Researcher: The target is an Rrf2 family protein from Clostridia. The site is a largely helical surface with adjoining loops, and the binder is a nanobody.

Target sequence: MQLNVTTDYAIRTVLYLGQCKKLASATEISNEMKIPRGYLEKVLSKLKKAEYISSDLGVRGGYRLNMTLEEITLGDVIRLMENATKINRCLEEDMFCNRKAVDYCAVRRYYEKVQKKLENHFFTISLKEILELEGDRRCEG

Starting nanobody: QLQLVESGGGLVQAGGSMRLSCAASRNTAGLTVGWHRQAPGKQRELVAKIYKDAPHYADSVKGRFTISRDNTKNTVYLQMNSLKVEDTAVYYCAAVDFDAAEMYWGQGTQVTVSS

Structure prediction before any mutation:
Amino acid sequence: MQLNVTTDYAIRTVLYLGQCKKLASATEISNEMKIPRGYLEKVLSKLKKAEYISSDLGVRGGYRLNMTLEEITLGDVIRLMENATKINRCLEEDMFCNRKAVDYCAVRRYYEKVQKKLENHFFTISLKEILELEGDRRCEG
Amino acid sequence: QLQLVESGGGLVQAGGSMRLSCAASRNTAGLTVGWHRQAPGKQRELVAKIYKDAPHYADSVKGRFTISRDNTKNTVYLQMNSLKVEDTAVYYCAAVDFDAAEMYWGQGTQVTVSS
């Protein structure tokens, strides 16, 4: 599984907004997190529609997080931004297998176990916990 | 389109237990469903949420609250044990539909914990 670049940009956006605890313009987010503006607009639209962020009007307008980094899991952002999150094609809801082996394939049963573990990790770990593992705060400076 | 209806709130003595229910108008597979609360004069905060079998809890409720779901009834439960006065709030059910990129809210249920 390889995450789309927009998922990476969404994670950067949420982390930036959560660490800064202030309004940030799209230009500021684009510059600070090195996100191309066209991708950022798509990211902001999805995050806003799902109510993870809000926008404010005016000269000092911008975006802010509606919740804390403790309240947002890595899985939340991945699932919002990705069309498919299965590690192998045969785990999709249509259960496609050109061998017609879905019911008895030992490898598929093992993939299901791995997929469940992956989802449990993603939807249990918050973005705050990730920052605590990796360290740095960037907003102030 | 998703409707969420909370039930089970009320008055409870500190140290007691209470279970909240959130009934969804349709299947919640593929959704994150959870509980937020808002105490008087405070901002609304996450209490717990669940995606499939993966729960996530606020630090303030870990070990005391348990979120679970019954897919056959389209219902998510919040079991609240060892209740404290500071747990007093309106509790809202909320769901994120990741495919639609939309969030849905219930109308809330009052939980009051008396000392």

Modeller: Every structure and outcome here comes from a computed prediction, and none from an assay. Residues are numbered sequentially along each chain, with no antibody numbering scheme. Each round is compared with the working design, the best so far.

Researcher: Which way does predicted affinity move with F98S, in CDR3?

Modeller: Sharply downward. The binder's Phe98 rests against target Asp76, Arg79, Leu80 and Phe123, and with serine no reliable binding pose emerges. A small polar side chain probably cannot fill the space the ring occupies.

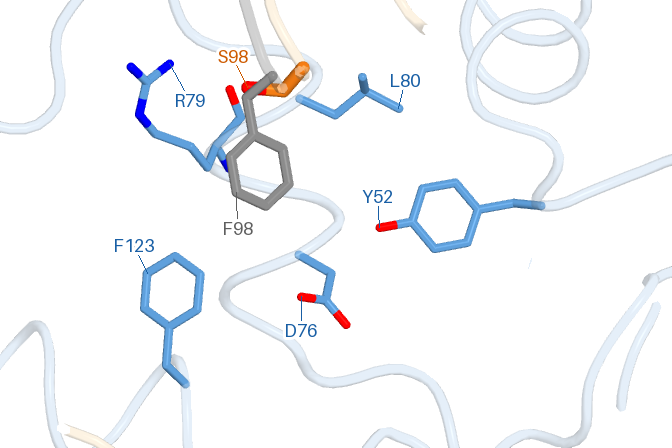
F98S laid onto the earlier pose, with the old side chain gray, the new one orange, and target Tyr52, Asp76, Arg79, Leu80 and Phe123 blue. These views use one predicted model apiece and draw its polar contacts as dashes; the description keeps to bonds found in a majority of the models.

Researcher: Does Y57W, in CDR2, make a stronger or a weaker predicted binder?

Modeller: A stronger one, and it becomes the working design. Neither ring touches the target consistently, and the binder's His56 loses a hydrogen bond to the backbone of target Thr124, so the contacts don't explain the gain.

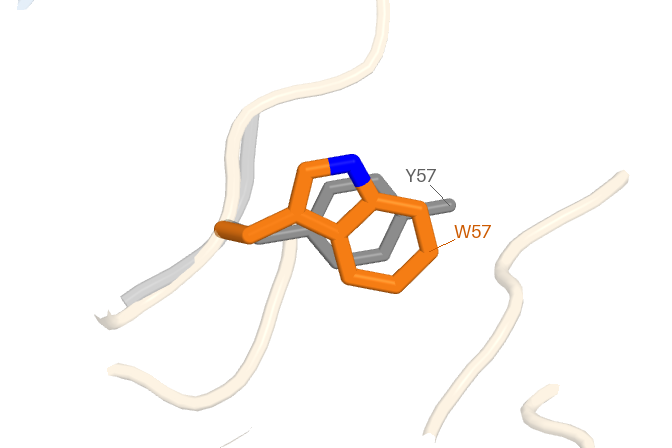
Y57W, with no target residue near enough to draw.

Researcher: Is D53S, also in CDR2, an upgrade or a downgrade?

Modeller: A large predicted downgrade. The binder's Asp53 lies against target Lys116 and forms a salt bridge with it, whereas serine only grazes target Asn120. The bond from binder His56 to target Thr124 returns, but apparently cannot make up for the lost charge pair.

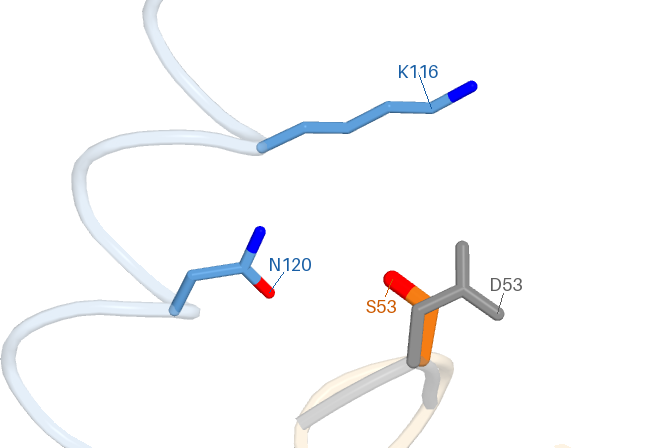
D53S beside target Lys116 and Asn120.

Researcher: Is the K49G variant expected to bind more tightly or more loosely?

Modeller: Far more loosely. The binder's Lys49, in CDR2, hydrogen-bonds to the backbone of target Glu71 and forms a salt bridge with Asp76. With glycine the complex cannot be placed confidently, plausibly because nothing now reaches from here to that acidic patch.

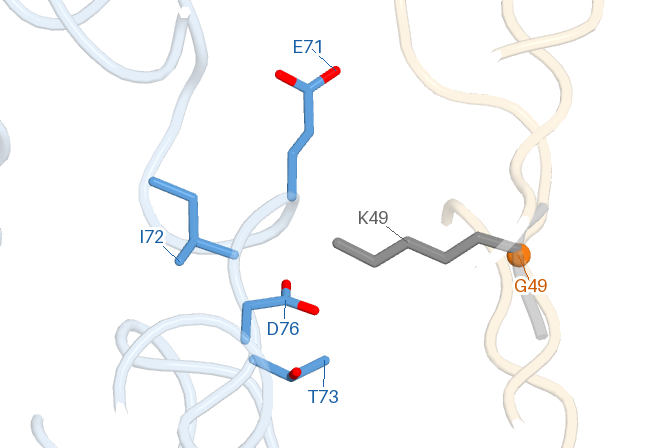
K49G laid onto the earlier pose, near target Glu71, Ile72, Thr73 and Asp76.

Researcher: How does M103Y, in CDR3, look for binding?

Modeller: Poor; predicted binding deteriorates greatly. Both side chains lean on target Glu51, but binder Phe98 loses contact with target Phe123, and binder Glu102 loses its packing and salt bridge with target Lys49. Gains elsewhere, including a salt bridge from binder Asp59 to target Lys128, don't compensate. The rigid ring may shift how the loop sits.

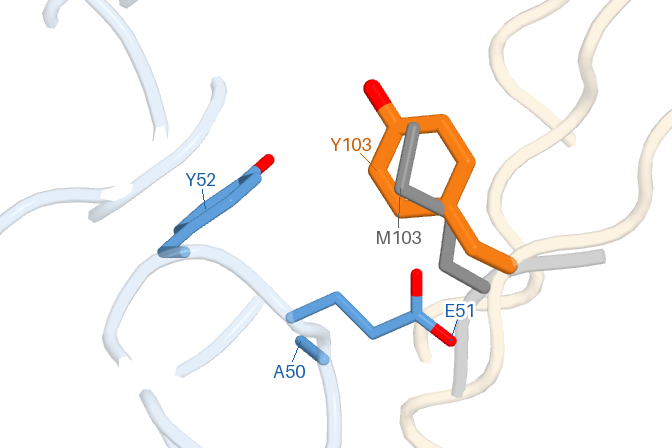
M103Y beside target Ala50, Glu51 and Tyr52.

Researcher: Where does modelled affinity go with F98Y?

Modeller: Upward, so this swap joins Y57W in the working design. Tyrosine keeps the ring's packing against target Asp76, Arg79, Leu80 and Phe123, and adds a hydrogen bond to Asp76. Elsewhere, binder Ala101 settles against target Lys49, while binder Tyr51 loses its hydrogen bond to target Arg79. A ring with a polar tip seems to suit this partly oily, partly charged patch.

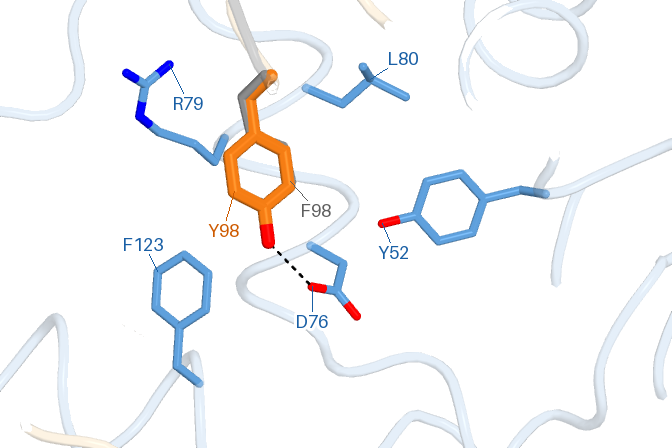
F98Y among target Tyr52, Asp76, Arg79, Leu80 and Phe123.

Researcher: Which better describes A101M in the predictions, stronger or weaker?

Modeller: Much weaker. The binder's Ala101, in CDR3, nestles against target Lys49 and makes a backbone-to-backbone hydrogen bond with Ala50. Methionine gives no dependable pose. With the backbones so close, there is probably little room for a longer side chain.

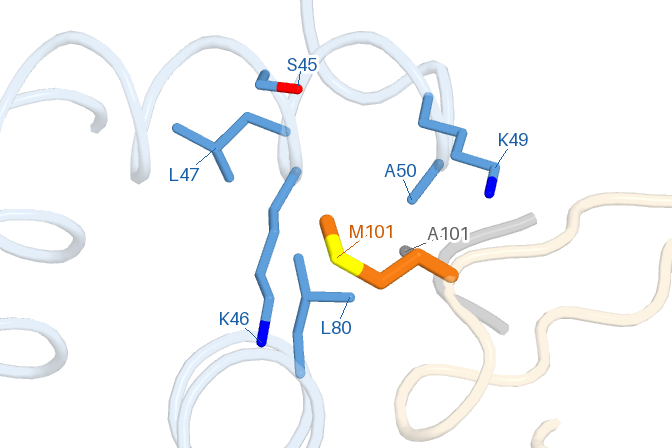
A101M laid onto the earlier pose, near target Lys46, Lys49, Ala50 and Leu80.

Researcher: For binding, is G30H, in CDR1, an upgrade or a downgrade?

Modeller: Neither; it is a predicted sideways move, and glycine stays. The binder's Gly30 only brushes target Arg79, and histidine finds no lasting partner, so little seems to be gained or lost.

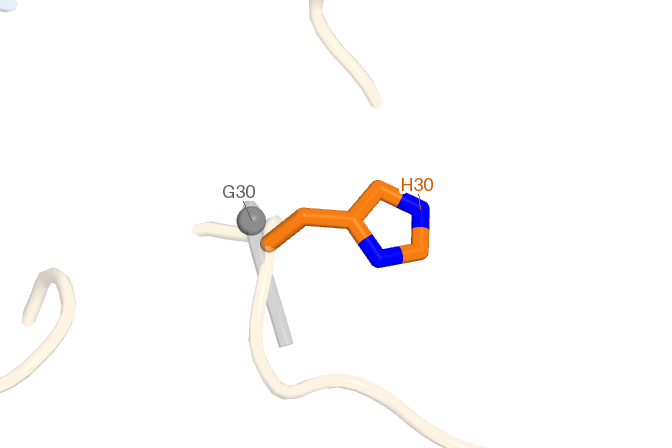
G30H, with no target residue close enough to show.

Researcher: And is G30D tighter or looser?

Modeller: Neither; computed affinity about matches the working design, which is unchanged. Aspartate turns the glancing contact with target Arg79 into a salt bridge, but also sits near target Glu93. Attraction and repulsion may cancel.

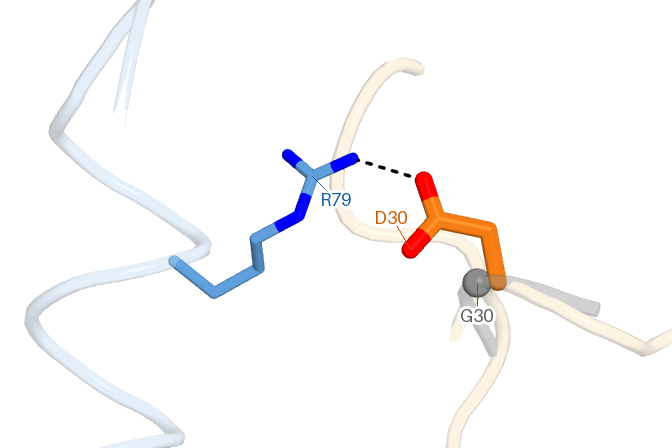
G30D beside target Arg79.

Researcher: How does H56V, in CDR2, look?

Modeller: Unremarkable, with predicted binding about the same, so histidine remains. The binder's His56 hydrogen-bonds to the backbone of target Glu70 and lies against Thr73 and Ser126. Valine rests on target Thr124 instead, and binder Ala101 loses its packing against target Lys49. One set of contacts appears to substitute for the other.

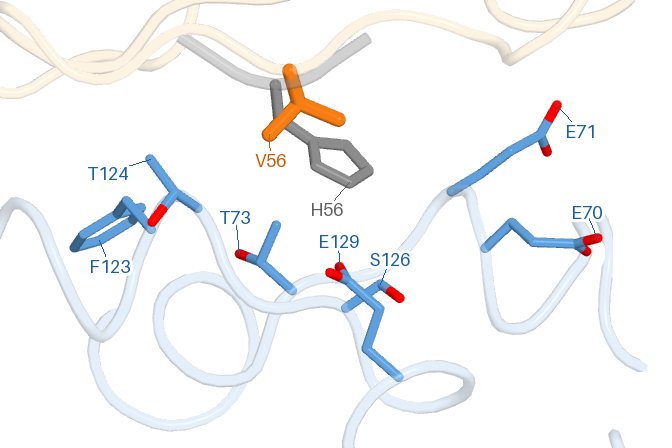
H56V near target Glu70, Thr73, Thr124 and Ser126.

Researcher: Which direction does expected affinity take with A101W?

Modeller: Steeply downward. Where alanine fits closely against target Lys49 and Ala50, tryptophan leaves the pose uncertain. As with methionine, crowding is the likely cause.

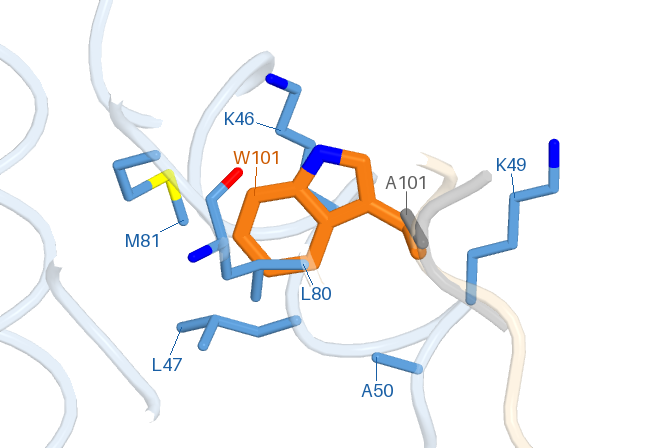
A101W laid onto the earlier pose, near target Lys49, Ala50, Leu80 and Met81.

Researcher: Is the H56D variant a stronger or a weaker binder?

Modeller: A far weaker one, by prediction. Histidine's contacts with target Glu70, Thr73 and Ser126 give way to no trustworthy pose. Since neutral valine is tolerated, the trouble is probably the negative charge near target Glu70, Glu71 and Glu129.

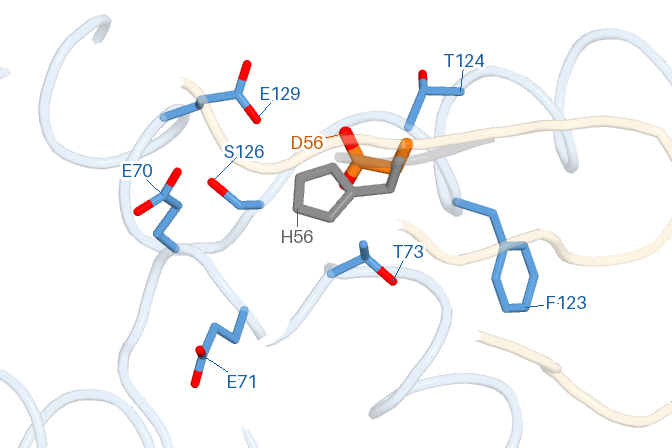
H56D laid onto the earlier pose, near target Glu70, Glu71, Thr73 and Glu129.

Researcher: Is E102Y, in CDR3, a step up or down?

Modeller: Neither; the prediction moves sideways, and glutamate stays. The binder's Glu102 packs against target Lys49 and pairs with its charge, while tyrosine only skims target Lys49 and Ala50. That salt bridge looks dispensable, perhaps because water competes for both charges.

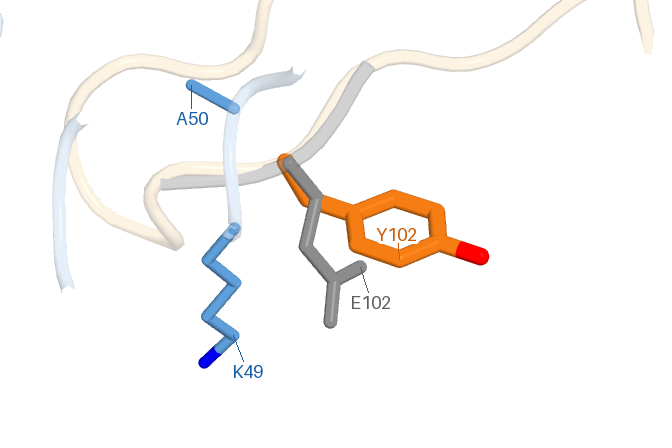
E102Y beside target Lys49 and Ala50.

Researcher: Relative to the working design, is A58S tighter or looser?

Modeller: Neither; modelled affinity is about equal, and the swap is not kept. The binder's Ala58, in CDR2, has no regular contact, and serine scarcely reaches target Glu70, probably too lightly to matter.

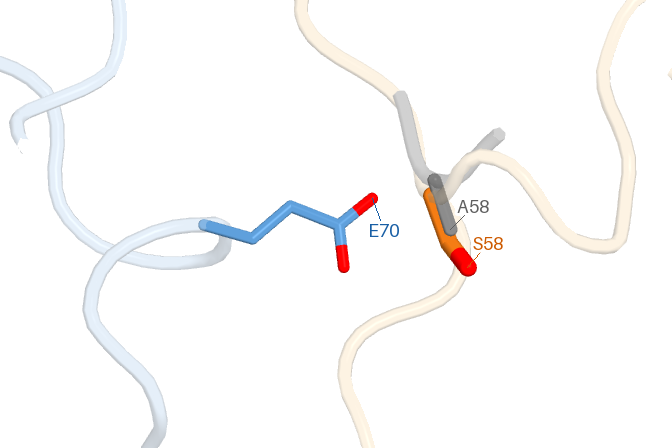
A58S near target Glu70.

Researcher: How does M103R look for binding?

Modeller: Promising: predicted binding improves, and the swap enters the working design. Arginine keeps methionine's packing against target Glu51 and adds a hydrogen bond to the backbone of Ala50. Unlike tyrosine, it is slender and flexible, which may let it fit, and its positive charge should suit the neighbouring glutamate.

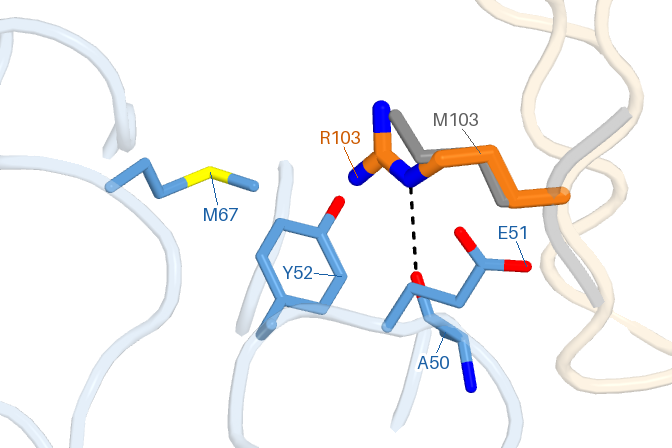
M103R beside target Ala50, Glu51, Tyr52 and Met67.

Researcher: Which way does predicted affinity move with V96I, in CDR3?

Modeller: Nowhere much, so valine stays. The binder's Val96 lightly touches target Tyr52. Isoleucine rests against target Ala50, and binder Arg103 gains packing and a hydrogen bond with target Tyr52. The contacts don't explain why these additions bring no benefit.

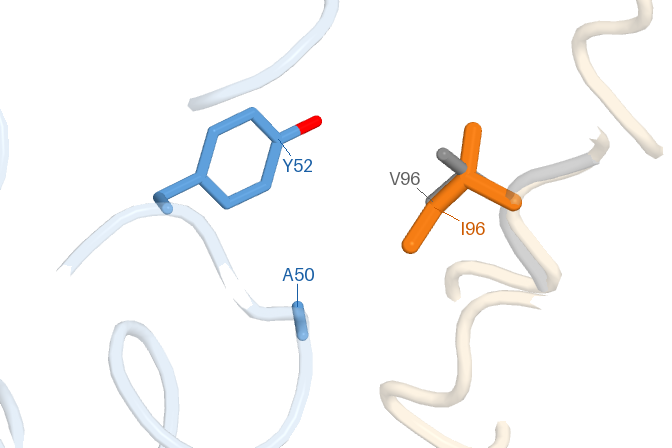
V96I beside target Ala50 and Tyr52.

Researcher: Which design is best overall?

Modeller: The one carrying Y57W/F98Y/M103R. It is predicted to bind far better than the start, with a confidently modelled interface.

Its sequence: QLQLVESGGGLVQAGGSMRLSCAASRNTAGLTVGWHRQAPGKQRELVAKIYKDAPHWADSVKGRFTISRDNTKNTVYLQMNSLKVEDTAVYYCAAVDYDAAERYWGQGTQVTVSS

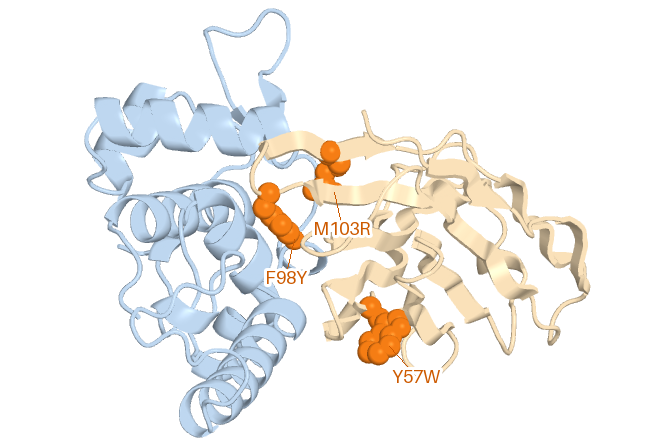
The whole final complex, with the target pale blue, the binder pale orange and the Y57W/F98Y/M103R side chains as orange spheres.

Researcher: So what does this target want from a binder?

Modeller: In CDR3, the predictions favor an aromatic ring at binder position 98, with tyrosine the best tried, covering target Leu80 and Phe123 and bonding to Asp76. They favor small alanine at 101, where the backbones meet, and a long, flexible side chain at 103, preferably arginine, beside target Ala50 and Glu51.

In CDR2 they favor complementary charges: binder Lys49 facing target Asp76, and binder Asp53 facing target Lys116. Tryptophan is preferred to tyrosine at 57, for reasons the contacts don't reveal, and 56 accepts histidine or valine. The swaps tried at binder positions 30, 58, 96 and 102 make little difference.

They argue against stripping the binder's ring at 98 or its charged side chains at 49 and 53, and against placing bulk at 101, tyrosine at 103 or a negative charge at 56.